# Tuning a minibinder against a DUF397 protein

The target is a DUF397 domain-containing protein from Actinomycetes.

Target sequence: MRLSFVGIDPKSPDNGCPAVFVDEDTGDLWFQGEAVTGPEELAEVSRHSPLGSTEAVVRLPAVMKAFIMEAADGTYDRDRQGPGPHPGRG

Starting minibinder: GLTVEEIVERFFKSKKWKRFRKKYGVKDEKKFAKFLTKAMKKMKKRLRLSNEDVGIALENMSRNKLIKLYKEFRKKYGPDDAFEKALRQ

Structure prediction before any mutation:
Amino acid sequence: MRLSFVGIDPKSPDNGCPAVFVDEDTGDLWFQGEAVTGPEELAEVSRHSPLGSTEAVVRLPAVMKAFIMEAADGTYDRDRQGPGPHPGRG
Amino acid sequence: GLTVEEIVERFFKSKKWKRFRKKYGVKDEKKFAKFLTKAMKKMKKRLRLSNEDVGIALENMSRNKLIKLYKEFRKKYGPDDAFEKALRQ
């Protein structure tokens, strides 16, 4: 498994930064984002498509669409590295 | 907050742009700034982004995407042989 880092939203403070990756072995996208755990939100998602026992819902800020597009259209940089250790340690 | 025009002007003062310009030797920078502003406004509308999000997207734009945008600009304004030579290196 080789993950190419595509981009993050730096607006998220110490509870994690949303990110998009490409798995270079498969071409799959990987998403890092805020887990949706609220019952009403999960119920709304499930109305459209029932959630399987191994599935989760994540929420990504709108800006991540720009990085998802780079991932999808192949314009992301394959040598790009993520921020590394905890970004808020400044 | 900043307008898209102001965001692009700030980008052209950034380390990211200075490194790109140094490595690839771009020309017609003032015209490219207008082209890039149009491109960022189009992205903002298409993706329903705030101006702040446009700034984040531009600041973190991949090198390959920025190269693609500059190539699109050059299709409109004529070729840049120095830039094409730098890409092959």
């Amino acid at each position: 498994m080789r993950l190419s880092f595509v981009g993050i939203d730096p607006k998220s403070p110490d509870n994690g930064c949303p990110a998009v990756f490409v798995d270079e072995d498969t071409g799959d996208l990987w998403f890092q984002g805020e887990a949706v755990t609220g019952p009403e939100e999960l119920a709304e998602v499930s109305r459209h498509s029932p959630l399987g026992s191994t599935e989760a819902v994540v929420r990504l800020p709108a800006v991540m669409k720009a990085f998802i597009m780079e991932a999808a259209d192949g314009t992301y940089d394959r040598d790009r590295q993520g921020p590394g250790p905890h970004p808020g340690r400044g | 907050g900043l307008t898209v025009e102001e965001i692009v002007e700030r980008f052209f003062k950034s380390k990211k742009w200075k490194r790109f310009r140094k490595k690839y030797g771009v020309k017609d920078e003032k015209k490219f700034a207008k082209f890039l502003t149009k491109a960022m406004k189009k992205m903002k509308k298409r993706l329903r982004l705030s101006n702040e999000d446009v700034g984040i997207a531009l600041e973190n734009m991949s090198r390959n995407k920025l190269i693609k945008l500059y190539k699109e600009f050059r299709k409109k304004y004529g070729p840049d042989d120095a830039f094409e030579k730098a890409l092959r290196q």

All structures and binding effects described here are computed predictions, not measurements.

## Helix 4 and its neighbors

The first variant, R46K+D53G+I56M, is strongly disfavored by the calculation relative to the starting design, which serves as the template until a variant improves on it. In the template's helix 4, Asp53 forms a salt bridge with target Lys11, and Ile56 rests against target Pro10, Lys11 and Val63, while Arg46 in helix 3 only grazes target Met69. The variant has no reliable bound structure. Glycine removes a charge and tends to loosen helices, so D53G is a suspect, though the mutations cannot be separated.

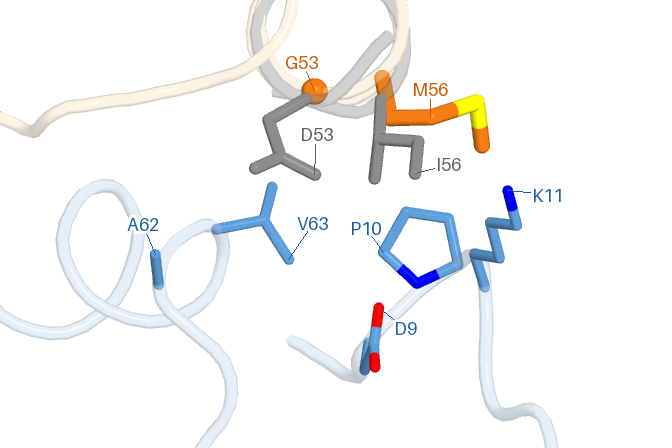
I56M and D53G near target Pro10, Lys11 and Val63, with old side chains in gray, new ones in orange and target residues in blue. These views use one predicted model apiece and draw its polar contacts as dashes; the text follows the consensus of the predictions, so the two can differ.

N60D, also in helix 4, is neither favored nor disfavored. Aspartate stays against target Phe67 and trades a backbone hydrogen bond to target Arg80 for a salt bridge. Binder Asn64 meanwhile loses its backbone bond to target Asp77, which may cancel any benefit from the charge pair.

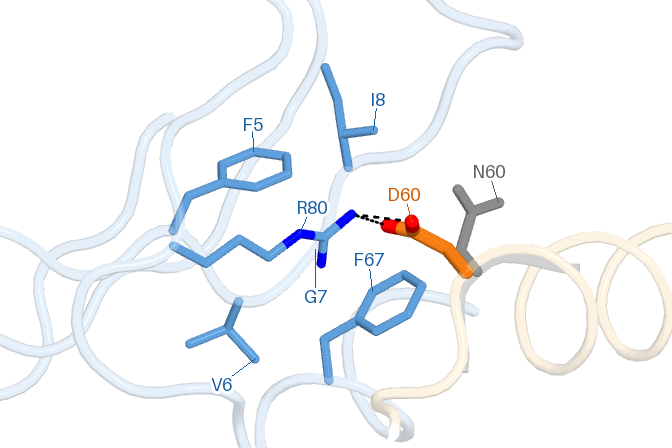
N60D beside target Ile8, Phe67 and Arg80.

The calculation disfavors R46A+M61F+K65R. Binder positions 46 and 61 make little contact before or after. The clearer change is in helix 5, where binder Lys65 pairs with target Asp73 and leans on Thr75, whereas arginine only skims the surface despite having the same charge. Hydrogen bonds from binder Arg63 to target Asp77 and from binder Asn64 to the target's Tyr76 backbone also disappear, suggesting that this stretch sits less snugly.

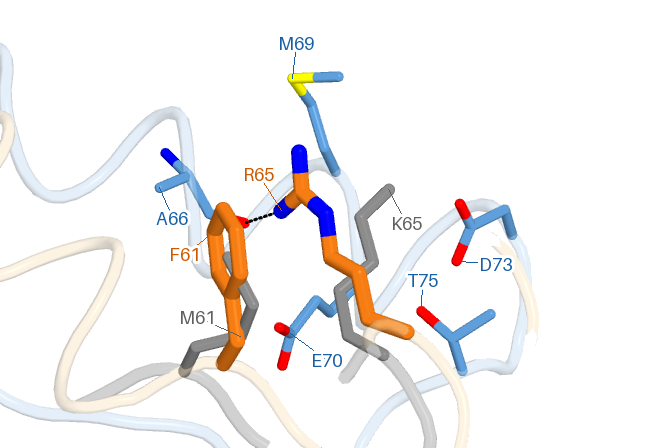
K65R and M61F with target Glu70, Asp73 and Thr75.

E52D makes no real difference to the prediction. Glu52 in binder helix 4 lies against target Lys11, and the shorter aspartate hardly reaches it, so this contact seems to contribute little.

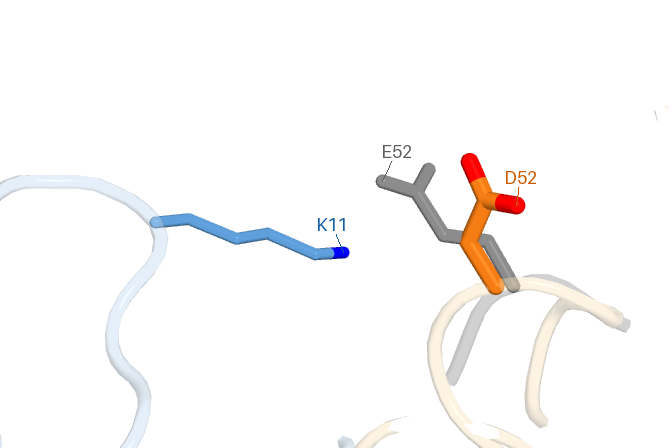
E52D next to target Lys11.

## The junction of helices 4 and 5

R63K is neutral in the calculation. Binder residue 63, at the start of helix 5, hydrogen-bonds to target Asp77 through its backbone, which lysine offers just as arginine does.

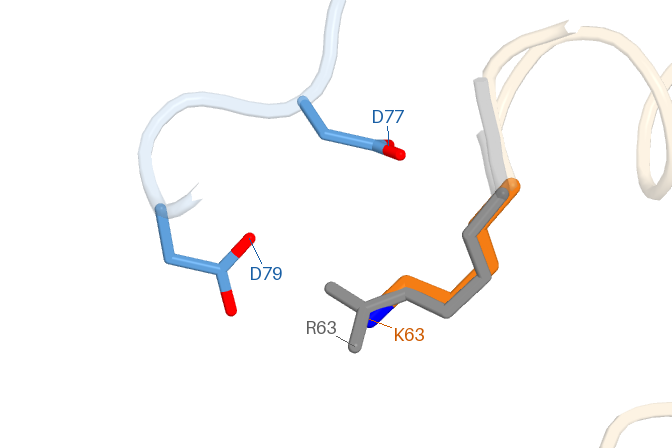
R63K alongside target Asp77 and Asp79.

With R63H, the calculation again has no preference. Histidine is shorter and mostly uncharged, yet the backbone bond to target Asp77 survives. Binder Asn60 loses its backbone bond to target Arg80 at no evident cost.

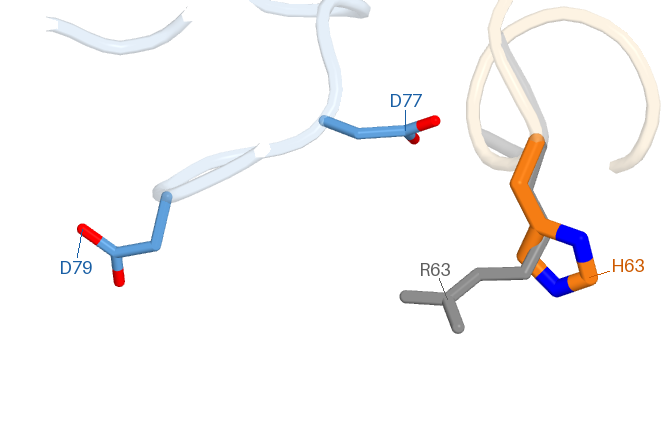
R63H near target Asp77 and Asp79.

D53Y+N60L+R63A is disfavored. Binder Tyr53 gives up the salt bridge to target Lys11, instead hydrogen-bonding to target Asp9 and lying across Pro61, Ala62 and Val63. Binder Leu60 adds contact with target Ile8, and Ala63 retains its backbone bond. Elsewhere, binder Glu52 pairs with target Lys11, and binder Ser62 gains a hydrogen bond to target Glu70. These apparent gains do not explain the outcome: a busier interface is not necessarily predicted to bind better.

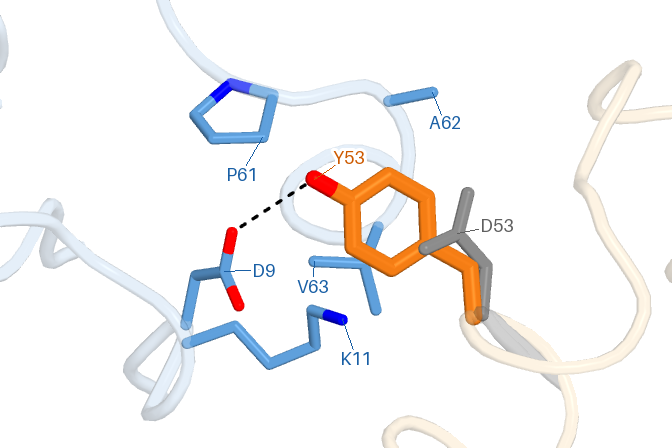
D53Y among target Asp9, Lys11, Pro61, Ala62 and Val63.

The calculation also disfavors M61A+N64E+K65I, and cannot place this variant with confidence. In the template, loop residue Met61 is peripheral, but Asn64 hydrogen-bonds to target Asp77 and the Tyr76 backbone, and binder Lys65 pairs with target Asp73. Adding a negative charge and removing a positive one probably suits this acidic stretch of the target poorly.

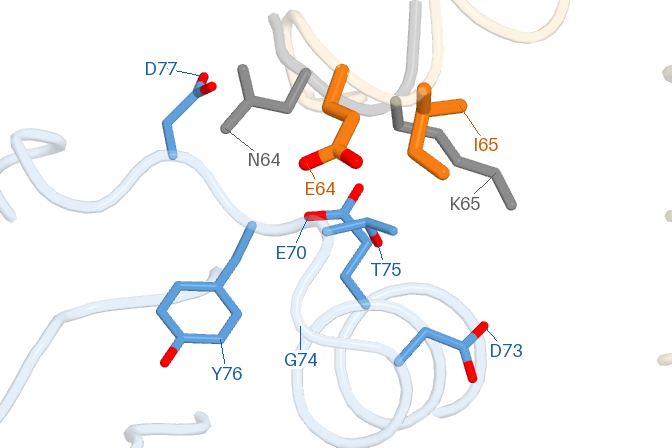
N64E and K65I with target Asp73, Thr75, Tyr76 and Asp77.

A57I+S62R+N64Y is strongly disfavored. Its bound arrangement is uncertain, so the clues come from the template. There, Ala57 in helix 4 just brushes target Val63, Ala66 and Phe67, while Ser62, in the loop that follows, hydrogen-bonds to target Glu70 and the Thr75 backbone. Each mutation enlarges a side chain, and together they may crowd out the close polar contacts of binder Ser62 and Asn64.

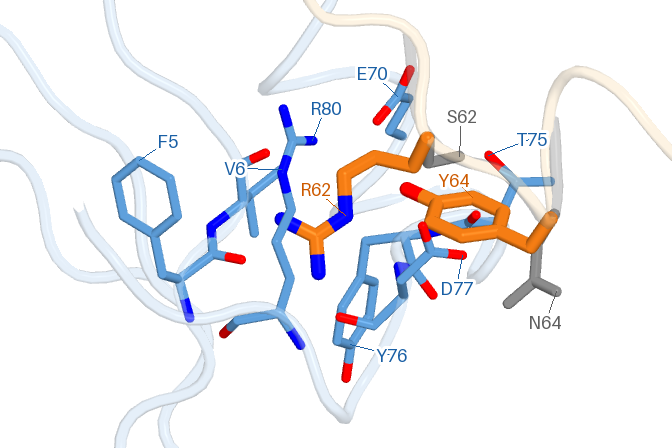
S62R and N64Y laid onto the template's pose, near target Glu70, Thr75, Tyr76, Asp77 and Arg80.

K65H is favored by the calculation and becomes the new template. Binder residue 65 lets go of target Asp73 and Thr75, and instead rests against target Glu70 and hydrogen-bonds to it. Binder Arg63 also gains a salt bridge to target Asp79. A compact ring that can donate a hydrogen bond may fit here better than a long, flexible lysine, even at the price of the original charge pair.

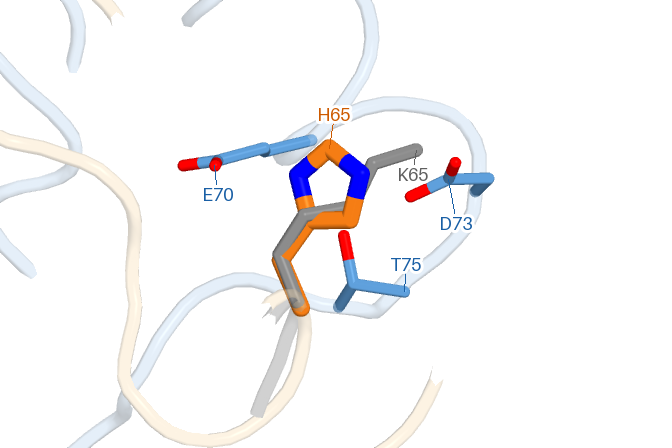
K65H beside target Glu70, Asp73 and Thr75.

Against this His65 template, E52H+H65Q+K68F is disfavored. Glutamine fails to keep histidine's hold on target Glu70, and binder positions 52 and 68 lose what faint contact they had. Helix 4 suffers too: Asp53 loses its salt bridge to target Lys11, and Ile56 comes away from target Pro10 and Lys11. Losses in either region could account for the result.

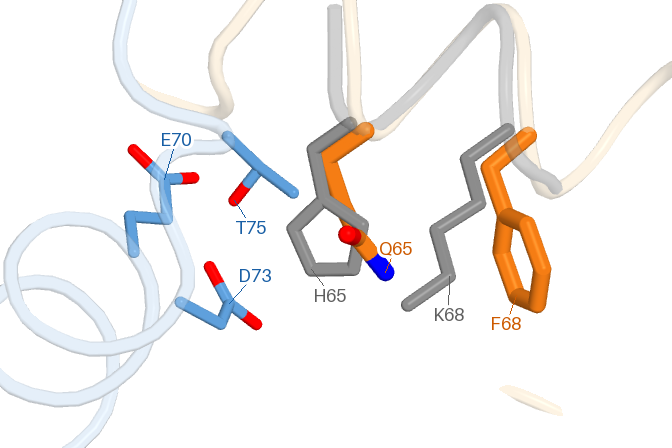
H65Q and K68F with target Glu70, Asp73 and Thr75.

## The supporting helices and the loop after helix 3

A33Q leaves the prediction essentially unchanged. Neither alanine nor glutamine at this site in binder helix 3 makes lasting contact with the target.

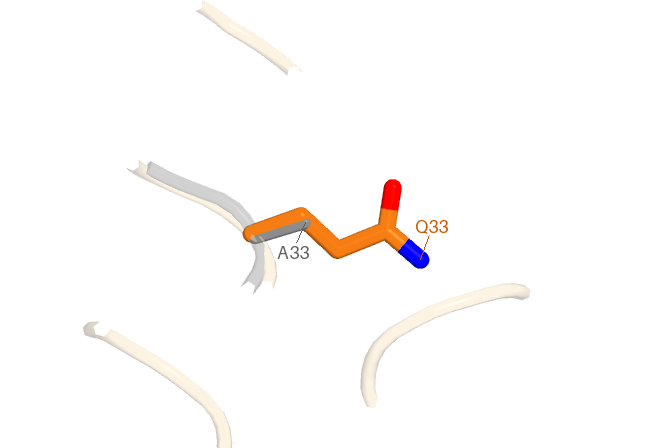
A33Q, with no target residue close enough to draw.

L49R, on its own, is strongly disfavored by the calculation. Leu49 sits in the binder loop between helices 3 and 4, where it makes a nonpolar contact with target Ala62. No dependable complex emerges with arginine. A plausible reading is that a charged group is costly against alanine's methyl, which offers nothing to replace the water that the charge must shed.

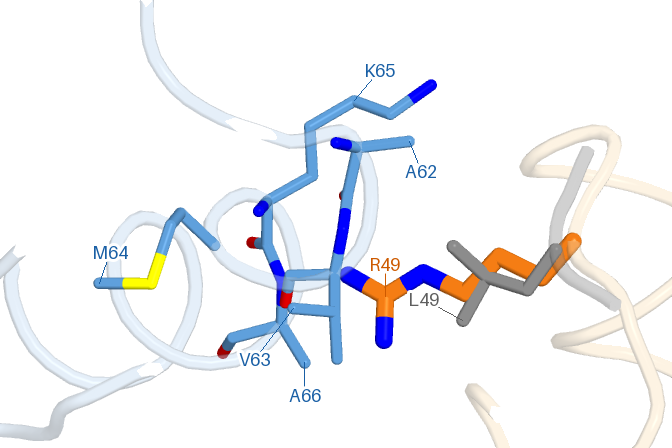
L49R overlaid on the template's pose, by target Ala62, Val63, Lys65 and Ala66.

The calculation is indifferent to F12M. One hydrophobic residue replaces another in binder helix 1, and neither steadily engages the target.

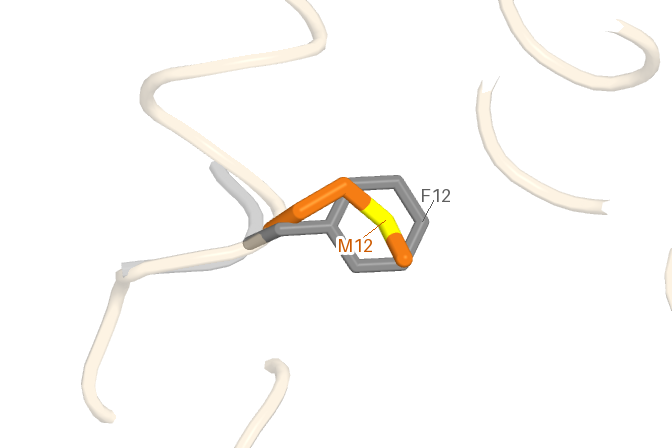
F12M, with no target residue near enough to appear.

## The end of helix 4 and the adjoining loop

A39E+N60F+K76I is strongly favored, and all three mutations join His65 in the template. Binder positions 39, in helix 3, and 76, in helix 5, have no stable target contact before or after. At position 60, asparagine lay against target Phe67, whereas phenylalanine also reaches target Phe5, Ile8 and Pro10 while keeping the backbone bond to Arg80. Covering this hydrophobic patch with a broad ring is the likeliest source of the gain, although N60F is not tested alone. The improvement comes even though binder Arg63 loses its salt bridge to target Asp79 and binder Asp53 now sits near the like-charged target Asp9.

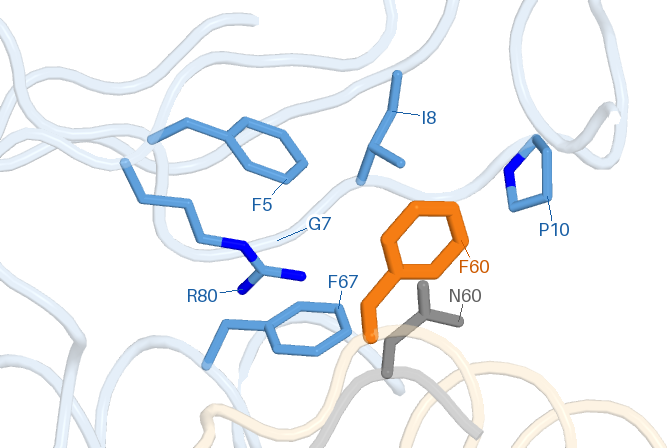
N60F among target Phe5, Ile8, Pro10, Phe67 and Arg80.

On the updated template, R63Q comes out even. Glutamine preserves the backbone bond to target Asp77, as lysine and histidine do, which reinforces the idea that the main chain matters more than the side chain here.

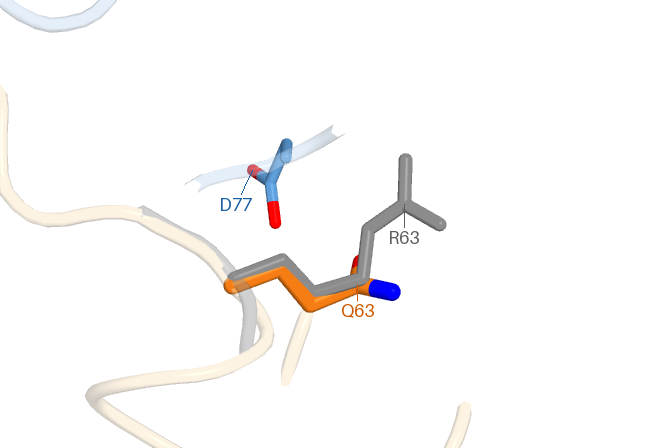
R63Q next to target Asp77.

The calculation strongly disfavors L49Q+F60L+N64E. Binder Gln49 replaces nonpolar contact with target Ala62 by a hydrogen bond to its backbone. Binder Leu60 still touches target Pro10 and Phe67 but falls short of Phe5 and Ile8. Binder Glu64 keeps its backbone bond to target Asp77, yet loses asparagine's side-chain hydrogen bonds and puts a negative charge beside that aspartate. Any of these could hurt, and new salt bridges, including one from binder Glu52 to target Lys11, evidently do not compensate.

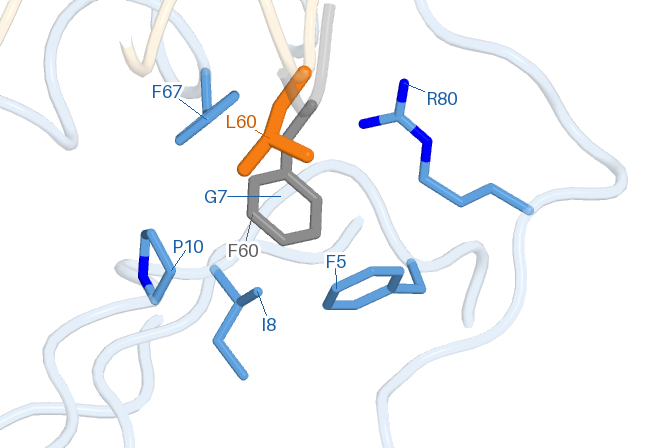
F60L with target Phe5, Ile8, Pro10 and Phe67.

M61Y+S62R+H65K is disfavored by a wide margin as well. Binder Tyr61 now lies against target Glu70, but Arg62 loses serine's hydrogen bonds and brings its positive charge close to target Arg80. Binder Lys65 gives up histidine's bond to target Glu70 for a backbone-to-backbone bond with Thr75. Charge repulsion and a rearranged polar network may both contribute.

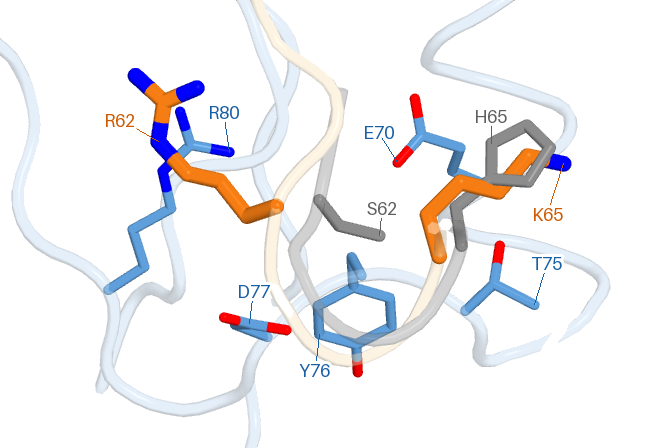
S62R and H65K near target Glu70, Thr75 and Arg80.

S62Q alone is strongly disfavored by the calculation. Glutamine keeps the backbone bond to target Glu70 and adds hydrogen bonds to target Arg80 and the backbones of Phe5, Val6 and Asp77, but it loses serine's bond to the target's Thr75 backbone. The contacts alone do not explain so large a drop. Since both variants carrying Arg62 also fare poorly, the loop may need a side chain small enough to let it lie close to the target.

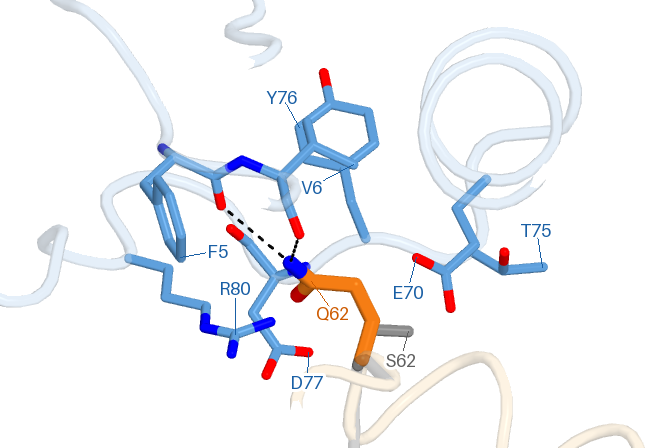
S62Q surrounded by target Phe5, Val6, Glu70, Thr75, Asp77 and Arg80.

## The whole interface

The best design carries A39E+N60F+K65H+K76I and is strongly favored over the starting minibinder, with a confidently predicted interface.

Final sequence: GLTVEEIVERFFKSKKWKRFRKKYGVKDEKKFAKFLTKEMKKMKKRLRLSNEDVGIALEFMSRNHLIKLYKEFRKIYGPDDAFEKALRQ

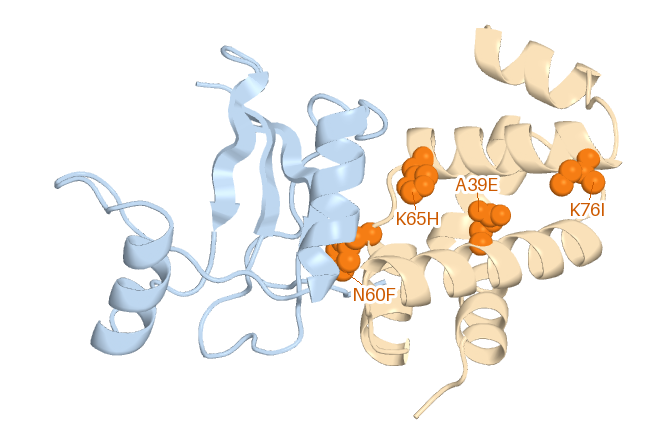
The final complex, with the target in pale blue, the binder in pale orange and side chains that differ from the start as orange spheres.

The predictions favor a binder that covers the target's nonpolar surface and meets the neighboring acidic stretch with compact hydrogen-bonding groups. On the nonpolar side, the preferred design has a large aromatic residue, Phe60, against target Phe5, Ile8, Pro10 and Phe67. Aliphatic side chains extend that cover: binder Ile56 over target Pro10 and Val63, Leu49 against target Ala62, and Leu47, which no variant changes, along target Lys65, Ala66 and Met69. Binder Asp53 supplies a negative partner for target Lys11, though its replacements appear only in combinations.

On the polar side, the calculation prefers a small serine at binder position 62 for the target's Thr75 backbone, a neutral asparagine at 64 for target Tyr76 and Asp77, and histidine at 65 for target Glu70. Binder position 63 bonds through its backbone and tolerates varied side chains.

The clearest things to avoid, by these predictions, are arginine at binder position 49 and a long side chain at 62. Combined mutations also argue against glutamate at 64 and against giving up Asp53. Extra salt bridges or hydrogen bonds do not by themselves improve predicted binding, so it pays to check what each new contact displaces.